# Antibody variants against an HTH araC/xylS-type domain-containing protein

The target is an HTH araC/xylS-type domain-containing protein from Alphaproteobacteria, possibly one domain of it: MVAYNFQAQFAPDVESGRKRQTIRRDGKRRHARPGEAVQLYTGMRTKGCRQLGTGICTTSTYCAIREDGITLGNHPKVNIAEFARADGFRDFDHMKQWFRETHGLPFTGRLIAWEPQSS

The starting antibody Fv, with heavy (HC) and light (LC) chains each numbered sequentially: VH: EVQLVESGAEVKKPGSSVKVSCMASGGTSTVSVYSWVRQAPGQGLEWMGGINTFINFANYAQKFQGRVTITADASTSTVYMELSSLRSEDTAVYYCARYSFLRKGSQYFLEMDVWGQGTTVTVSS VL: QSALTQPASLSGSPGQSITISCSGSSSDMGDDNYISWYQQHPGKAPKLIIYDVSTRPSGVSDRLSGSKSGTTASLTISGLQAEDEADYYCSSRDVDLIVVFGGGTKLTVL

Predicted starting complex, target first:
């Protein structure tokens, strides 16, 4: 079971099920593997901590975000506009700016996707 | 229960392309992950690639990189596999398979549980 | 040429037990791989019969069992029946959902 925290701006889309993916840097804790449960929060480690939902991981793969595009696993082409919207951004320019400011570019890490659970 | 209906048999010439469709119907399964698996006459199963249709992410076996494209149309619940630059060795039955979450205790496993009946593609000159 | 090695054919008599092996590298058959088995009758699509090394999906006979030791998985069929005559494939899936199959084993019940 792996917990993921979301900034307040993404919380509505996660809770509604419109956002079913996240892009995270590798760290001390491993990321969810396909079949593992995910717990979705906003405000973790604060008084405003709230659970947004739960899911089961469907995809966990390499992801790189660059000024000129996105790499996912070994996929030869990525529709960057659709990918950015699926991750909760208006378009790739919005996503790119957010990642540049938050983490720096190029960014490398892992794409985690899940199927929402109704209970 | 989910059912997968594949498009009909195809006869193709070397150098051409084929696009096989796989439409999901029925059931309440919510897993949006599929694989394409082929089987040449008298041969074993060969995984070609898969797709997560909700996030529109496809991944491919190294052997097929550059020749295979897997796509989806969410509005029709249909997944497609297109194989280009066909050769006689590509003569095979092409199966689509949809993943299900199978439970073992408190864990789930993502497994190819539902299969189409296969599409025969014959490549001959 | 398959990443996973299986015997090409095996045979057994009705009522006997038979074991099909499936071997691969540590990267294909290690502790982080998901091991499954499929049964395929002539002219039919494959059917998942074992997942996670040893677990049977609902509706699969308890005569079928699976195990793994090191990088070798095994499928055992006890009490062989005519309906067990089929092709059997092992598979390995990694965390990136890349799948490889064994070469397949044709089982004949004589």
């Amino acid at each position: 079971m792996v917990a993921y925290n979301f900034q307040a701006q993404f919380a509505p889309d996660v809770e509604s099920g419109r956002k079913r993916q996240t892009i995270r840097r590798d760290g001390k804790r491993r990321h969810a593997r396909p079949g593992e449960a995910v717990q979705l929060y906003t405000g973790m480690r604060t008084k405003g901590c709230r659970q947004l939902g739960t899911g089961i991981c469907t995809t966990s793969t390499y992801c790189a975000i660059r000024e000129d595009g996105i790499t996912l696993g070994n996929h030869p082409k990525v529709n960057i506009a659709e990918f950015a919207r699926a991750d909760g951004f208006r378009d790739f320019d919005h996503m790119k700016q957010w990642f540049r400011e938050t983490h720096g570019l190029p960014f490398t890490g892992r794409l985690i996707a899940w199927e929402p659970q109704s209970s | 229960e989910v059912q997968l209906v594949e498009s009909g048999a195809e006869v193709k010439k070397p150098g051409s392309s084929v696009k096989v469709s796989c439409m999901a119907s029925g059931g309440t399964s919510t897993v949006s992950v599929y694989s394409w698996v082929r089987q040449a006459p008298g041969q074993g199963l060969e995984w070609m690639g898969g797709i997560n249709t909700f996030i529109n992410f496809a991944n491919y076996a190294q052997k097929f990189q550059g020749r295979v494209t897997i796509t989806a149309d969410a509005s029709t619940s249909t997944v497609y596999m297109e194989l280009s630059s066909l050769r006689s060795e590509d003569t095979a039955v092409y199966y689509c398979a949809r993943y299900s979450f199978l439970r073992k205790g408190s864990q789930y496993f993502l497994e190819m549980d539902v299969w189409g009946q296969g599409t025969t593609v014959t490549v001959s000159s | 040429q398959s990443a996973l090695t299986q015997p090409a054919s095996l045979s057994g008599s009705p009522g006997q037990s038979i074991t099909i092996s499936c071997s691969g590298s540590s990267s294909d058959m290690g502790d982080d791989n998901y091991i499954s088995w499929y049964q395929q009758h002539p002219g039919k699509a494959p059917k998942l019969i074992i997942y996670d090394v040893s677990t049977r999906p609902s509706g699969v006979s308890d005569r079928l069992s699976g195990s793994k030791s090191g990088t070798t998985a095994s499928l055992t069929i006890s009490g062989l029946q005519a309906e067990d005559e089929a092709d059997y494939y092992c598979s390995s899936r990694d965390v990136d959902l890349i799948v490889v199959f064994g070469g397949g084993t044709k089982l004949t019940v004589l």

Every structure here is computed rather than measured, as is every verdict on whether a mutation strengthens, weakens or preserves binding.

## 1. HC p.Leu110His

Is the HC p.Leu110His variant predicted to gain or lose affinity relative to the starting design, our initial reference?

Result: It is predicted to lose a great deal.

HC Leu110, in CDR-H3, rests against target Pro34 in a loop and Thr58 in a strand. With histidine, no reliable binding arrangement emerges. A flat, polar ring probably cannot replace leucine against the proline ring and threonine methyl group. Leucine stays.

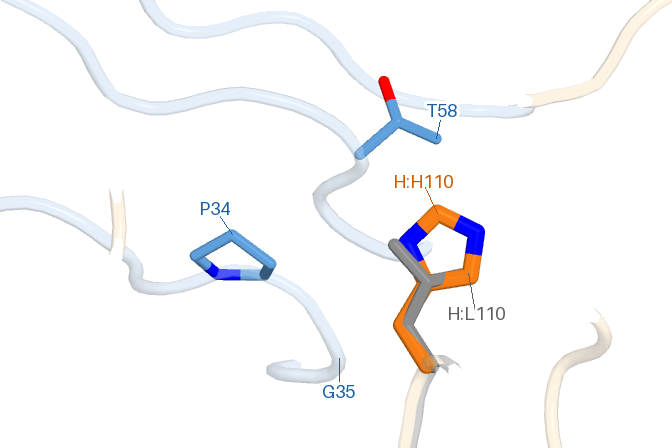
HC p.Leu110His beside target Pro34, Gly35 and Thr58, with the old side chain gray, the new one orange and target residues blue. The close-ups each come from a single predicted structure, whose polar contacts are dashed; the text follows the consensus of the predictions, so the two can differ.

## 2. HC p.Ile55Thr + LC p.Val95Asp

What affinity change is expected for HC p.Ile55Thr + LC p.Val95Asp?

Result: None to speak of is predicted.

HC Ile55, in CDR-H2, lies against target strand residues Gln21, Thr59 and Ala113. Threonine keeps Gln21 but trades the others for Leu111. In CDR-L3, LC Val95 touches target Arg33; aspartate keeps that contact, adds a salt bridge to it and reaches target Pro34. Both mutations may be harmless, or a gain may offset a loss. Neither is carried forward.

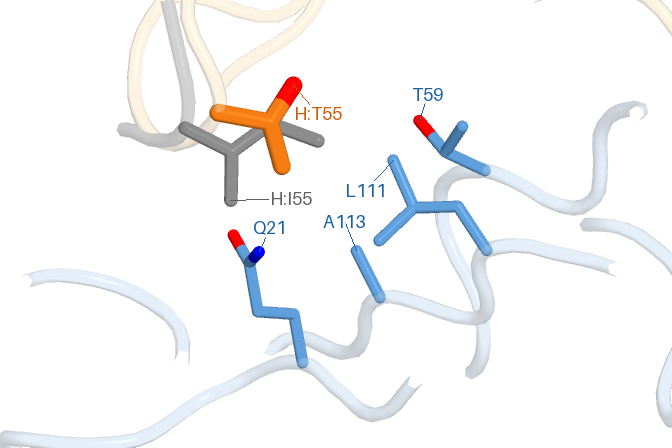
HC p.Ile55Thr with target Gln21, Thr59, Leu111 and Ala113.

## 3. HC p.Phe109Gly

Is HC p.Phe109Gly favourable or unfavourable for predicted binding?

Result: Neither; it looks neutral in the model.

Although it belongs to CDR-H3, HC Phe109 has no lasting contact with the target, and nor does glycine, which may be why the ring is dispensable. Elsewhere, HC Ala58 gains a backbone hydrogen bond to target His75, without a net benefit. The reference stands.

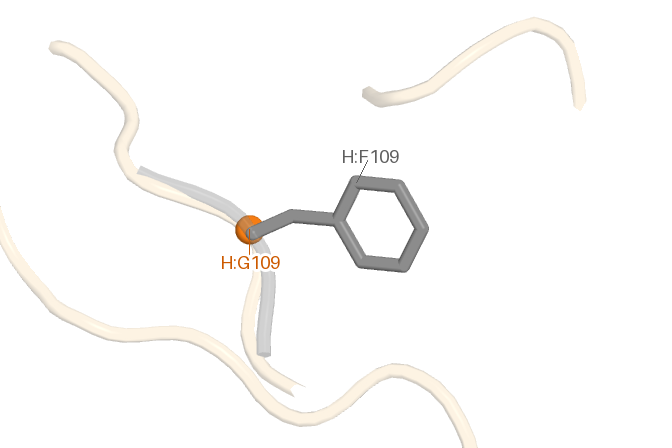
HC p.Phe109Gly, with no target residue near enough to draw.

## 4. HC p.Ile55Asn

For HC p.Ile55Asn, in which direction, if any, does predicted binding move?

Result: Downward: modelled binding deteriorates sharply.

Isoleucine's fit against target Gln21, Thr59 and Ala113 gives way to a complex that cannot be modelled with confidence. Asparagine is close in size to threonine, but lacks the methyl group and the branch at the beta carbon that threonine shares with isoleucine. Those features may be what this site needs. Isoleucine stays.

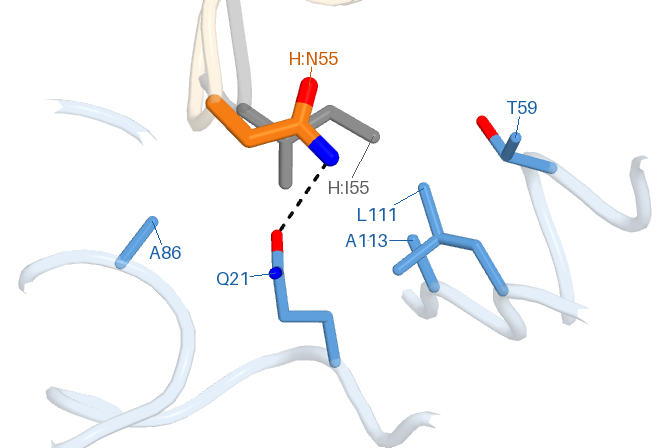
HC p.Ile55Asn among target Gln21, Thr59, Ala86, Leu111 and Ala113.

## 5. HC p.Ile55Gln

Does the HC p.Ile55Gln variant gain or lose predicted affinity?

Result: It is predicted to lose affinity heavily.

Glutamine carries the amide one carbon farther out, yet again no dependable complex replaces isoleucine's contacts with target Gln21, Thr59 and Ala113. Extra reach is no rescue, perhaps because an amide pays to shed its water and finds no partner in return. The reference is unchanged.

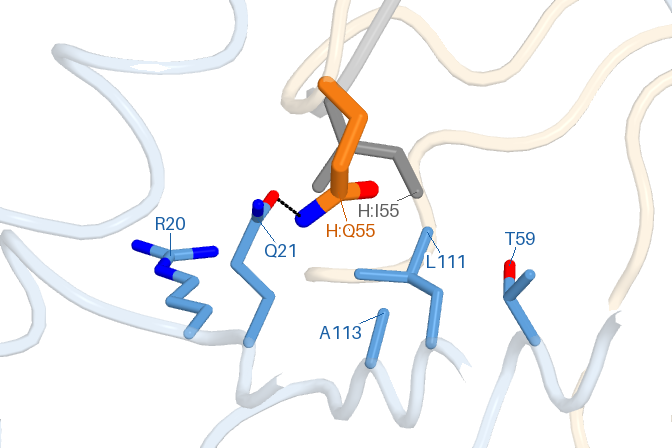
HC p.Ile55Gln among target Arg20, Gln21, Thr59, Leu111 and Ala113.

## 6. HC p.Val31Thr + HC p.Asp113Gly

What is the expected affinity change for HC p.Val31Thr + HC p.Asp113Gly?

Result: A clear predicted increase.

HC position 31, in CDR-H1, only grazes target Glu115, whether valine or threonine. HC position 113, in CDR-H3, stays clear of the target before and after. The new contacts come from unmutated HC Ser32, which now hydrogen-bonds to Glu115 through both backbone and side chain. A hydroxyl and a backbone NH suit a carboxylate well, and the mutations may help CDR-H1 present them. Neither can take the credit alone; both enter the new reference.

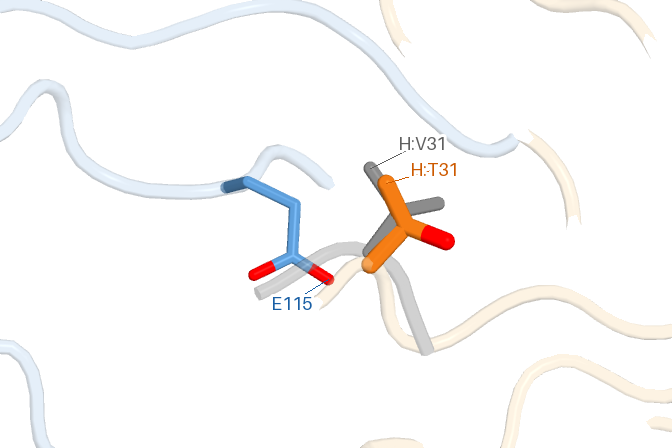
HC p.Val31Thr beside target Glu115.

## 7. LC p.Pro57Val

Would the model call LC p.Pro57Val favourable or unfavourable?

Result: Neither; predicted binding is about the same.

LC Pro57, in CDR-L2, makes no sustained contact with the target, and valine makes none either. Releasing proline's backbone constraint seems to matter little here. The mutation is not kept.

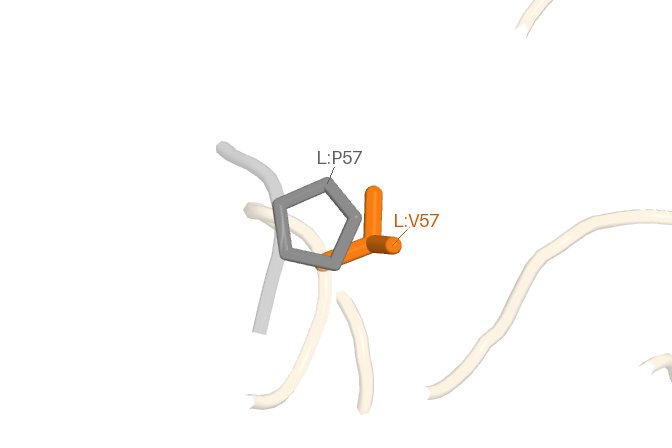
LC p.Pro57Val, with no target residue close enough to show.

## 8. HC p.Thr30Ser

Which way, if at all, does HC p.Thr30Ser shift computed binding?

Result: No directional change is predicted.

In the reference, HC Thr30 of CDR-H1 merely brushes target Glu115, and serine does likewise. The hydroxyl survives, and the lost methyl group apparently contributes little. The reference keeps threonine.

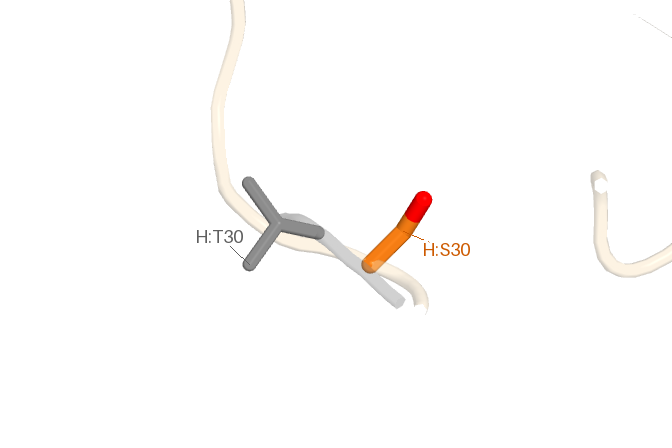
HC p.Thr30Ser, with no target residue within drawing range.

## 9. HC p.Ser32His + HC p.Leu110Ser

Is HC p.Ser32His + HC p.Leu110Ser expected to gain or lose affinity?

Result: It is expected to lose a large amount.

The reference has HC Ser32 hydrogen-bonded to target Glu115 and HC Leu110 against target Pro34 and Thr58. The variant yields no trustworthy complex. Histidine may be too bulky for serine's place, while serine offers little of leucine's nonpolar surface. The latter would agree with variant 1, but the blame cannot be divided. Both mutations are dropped.

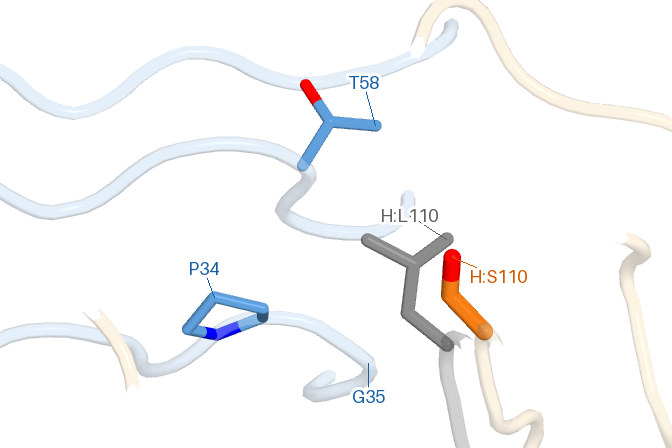
HC p.Leu110Ser, laid onto the earlier design's pose, with target Pro34, Gly35 and Thr58.

## 10. HC p.Phe101Glu + HC p.Tyr108Trp

What change in affinity should we expect from HC p.Phe101Glu + HC p.Tyr108Trp?

Result: A steep predicted decrease.

Both positions are in CDR-H3. HC Phe101 covers target Ile56, Thr58 and Glu115, while HC Tyr108 leans on target Gly35 and Ile56. After mutation, the antibody cannot be placed with confidence. Glutamate would put a negative charge beside both a hydrophobic isoleucine and another glutamate, and tryptophan may crowd tyrosine's space. Either could be responsible, and neither is kept.

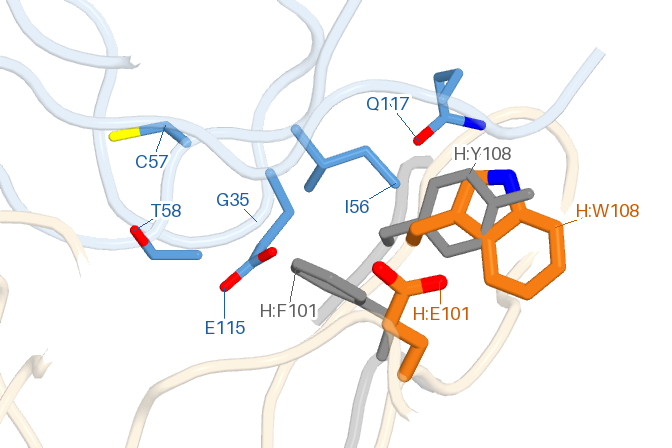
HC p.Tyr108Trp + HC p.Phe101Glu, overlaid on the earlier design's pose, near target Gly35, Ile56, Thr58 and Glu115.

## 11. HC p.Phe101Ser + LC p.Val95Ser

Is HC p.Phe101Ser + LC p.Val95Ser predicted to be favourable or unfavourable?

Result: Strongly unfavourable for predicted binding.

Where HC Phe101 spans target Ile56, Thr58 and Glu115, serine scarcely reaches Ile56. LC Ser95 still touches target Arg33, as valine does. That arginine also gains a backbone hydrogen bond from LC Asp32 and packing from LC Tyr34, but these do not compensate. The lost ring is the likelier cause, although it is never tested alone. The reference holds.

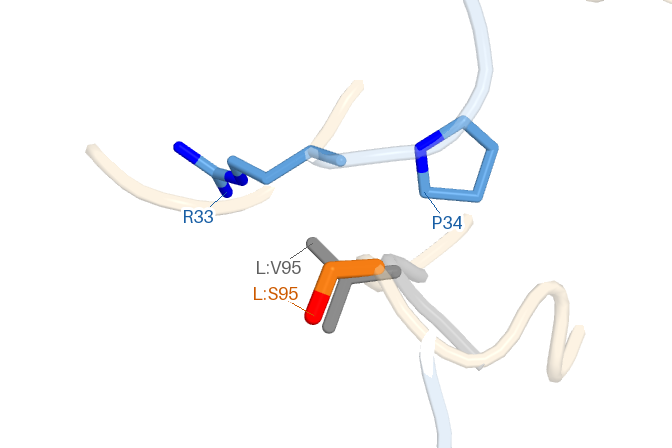
LC p.Val95Ser with target Arg33 and Pro34.

## 12. HC p.Ile55Glu

For HC p.Ile55Glu, what is the direction of any predicted change in binding?

Result: Downward, and by a wide margin in the model.

No credible complex forms once glutamate replaces the isoleucine against target Gln21, Thr59 and Ala113. Target Arg20 is nearby, but its opposite charge brings no rescue. Burying a carboxylate is probably costly here, as burying the amides seems to be. Isoleucine remains.

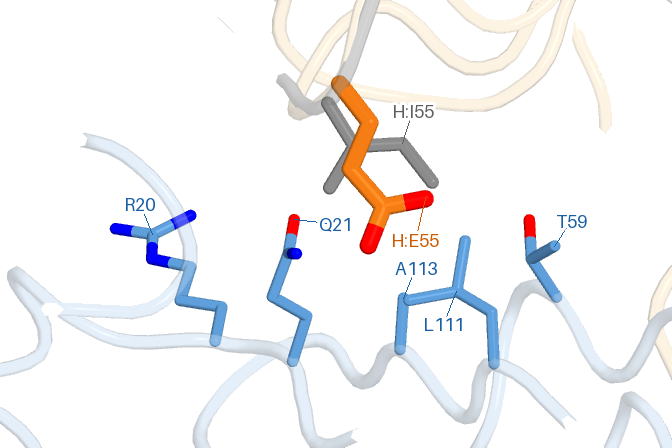
HC p.Ile55Glu, placed on the earlier design's pose, among target Arg20, Gln21, Thr59, Leu111 and Ala113.

## 13. HC p.Ile55Tyr + HC p.Leu110Met

Does HC p.Ile55Tyr + HC p.Leu110Met gain or lose affinity in the prediction?

Result: It loses much of its predicted affinity.

The mutations alter both the HC Ile55 contact with target Gln21, Thr59 and Ala113 and the HC Leu110 contact with target Pro34 and Thr58, and the modelled complex becomes unreliable. Tyrosine may be too large for a site that seems to prefer compact, branched residues. Methionine stays nonpolar but loses leucine's shape; whether it would be tolerated alone is unknown. Neither is adopted.

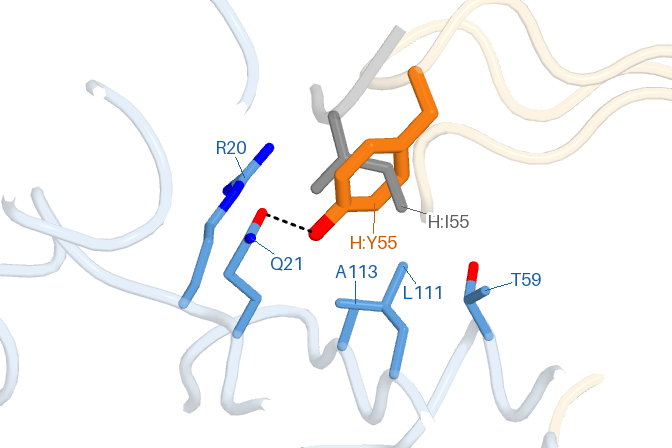
HC p.Ile55Tyr among target Arg20, Gln21, Thr59, Leu111 and Ala113.

## 14. HC p.Ala58Lys

What is the expected affinity change for HC p.Ala58Lys?

Result: A clear increase is predicted.

HC Ala58, in CDR-H2, hardly meets His75 in a target loop. Lysine packs against that histidine and forms a backbone hydrogen bond to it. A similar bond appears in variant 3 without benefit, so the added packing of lysine's long hydrocarbon stem may be the more important difference. This variant becomes the reference.

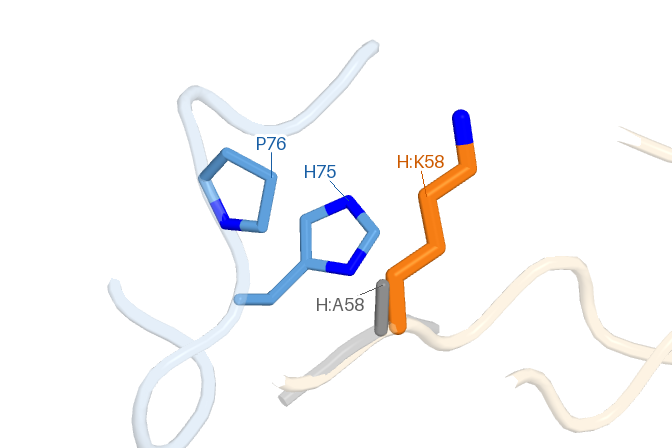
HC p.Ala58Lys beside target His75 and Pro76.

## 15. LC p.Tyr34Pro

Is LC p.Tyr34Pro favourable or unfavourable for modelled binding?

Result: Plainly unfavourable in the prediction.

LC Tyr34, in CDR-L1, only skims target Arg33 in this reference, and proline loses even that. So faint a contact hardly explains the decline. Proline may also distort the loop carrying LC Asp32, which forms a salt bridge with the same arginine. Tyrosine stays.

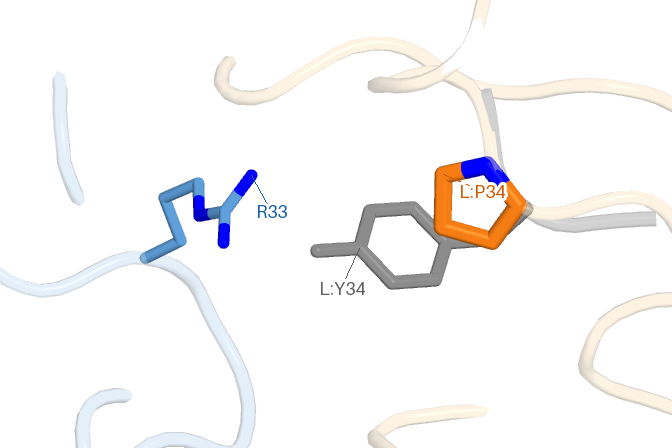
LC p.Tyr34Pro beside target Arg33.

## 16. HC p.Lys58Asn

For HC p.Lys58Asn, which way does predicted binding go, if it moves?

Result: Downward: computed binding clearly deteriorates.

Asparagine keeps neither lysine's packing against target His75 nor its backbone hydrogen bond, and HC Tyr60 loses its contact with target Pro76. Like alanine, asparagine may be too short to lie along the histidine and steady this edge of the interface. Lysine is retained.

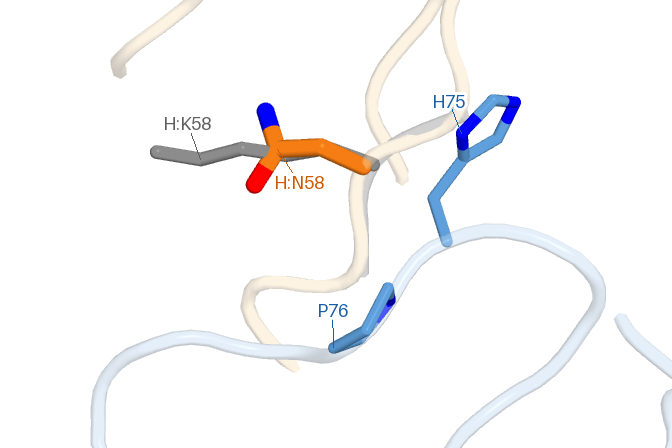
HC p.Lys58Asn beside target His75 and Pro76.

## The best design and what the target wants

Variant 14 is the best overall. It carries HC p.Val31Thr + HC p.Ala58Lys + HC p.Asp113Gly, and is predicted to bind far better than the starting design, with a confidently modelled interface.

Its sequence is: VH: EVQLVESGAEVKKPGSSVKVSCMASGGTSTTSVYSWVRQAPGQGLEWMGGINTFINFKNYAQKFQGRVTITADASTSTVYMELSSLRSEDTAVYYCARYSFLRKGSQYFLEMGVWGQGTTVTVSS VL: QSALTQPASLSGSPGQSITISCSGSSSDMGDDNYISWYQQHPGKAPKLIIYDVSTRPSGVSDRLSGSKSGTTASLTISGLQAEDEADYYCSSRDVDLIVVFGGGTKLTVL

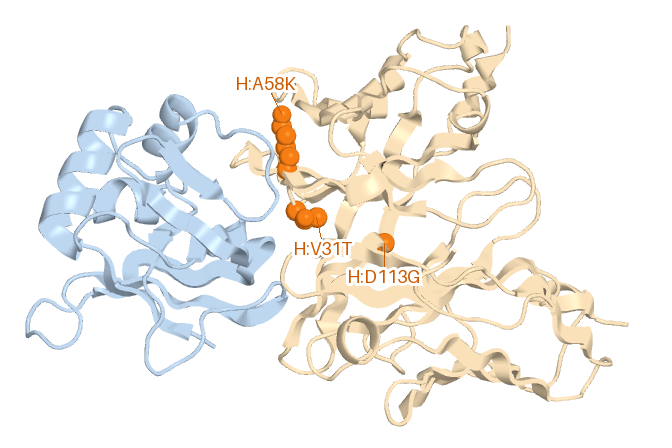
The whole final complex, with the target pale blue, the binder pale orange and side chains that differ from the start as orange spheres.

The predictions favour well-fitted nonpolar side chains over the target's strands and neighbouring Pro34. HC position 55 wants a compact, beta-branched residue against target Gln21, Thr59 and Ala113: isoleucine, or possibly threonine. HC Leu110 suits target Pro34 and Thr58. The rings of HC Phe101 and Tyr108 around target Ile56 appear worth keeping, though they are changed only alongside other mutations.

Around that core, the models favour small HC Ser32 hydrogen-bonding to target Glu115, in the company of HC Thr31 and Gly113, and long HC Lys58 against target His75. Other contacts persist but go untested. HC Phe54 meets target Arg20, HC Phe57 covers target Thr59, Thr61, Leu72 and His75, and HC Asn52 and Asn56 hydrogen-bond to target Thr58/Thr59 and Glu82, respectively. LC Asp32 and Asp96 supply negative charges for target Arg33 and Arg110.

The predictions argue against amides or a carboxylate at HC 55, histidine at HC 110, short replacements at HC 58 and proline at LC 34. With less certainty, they also discourage a bulky ring at HC 55 and polar substitutes for HC Phe101.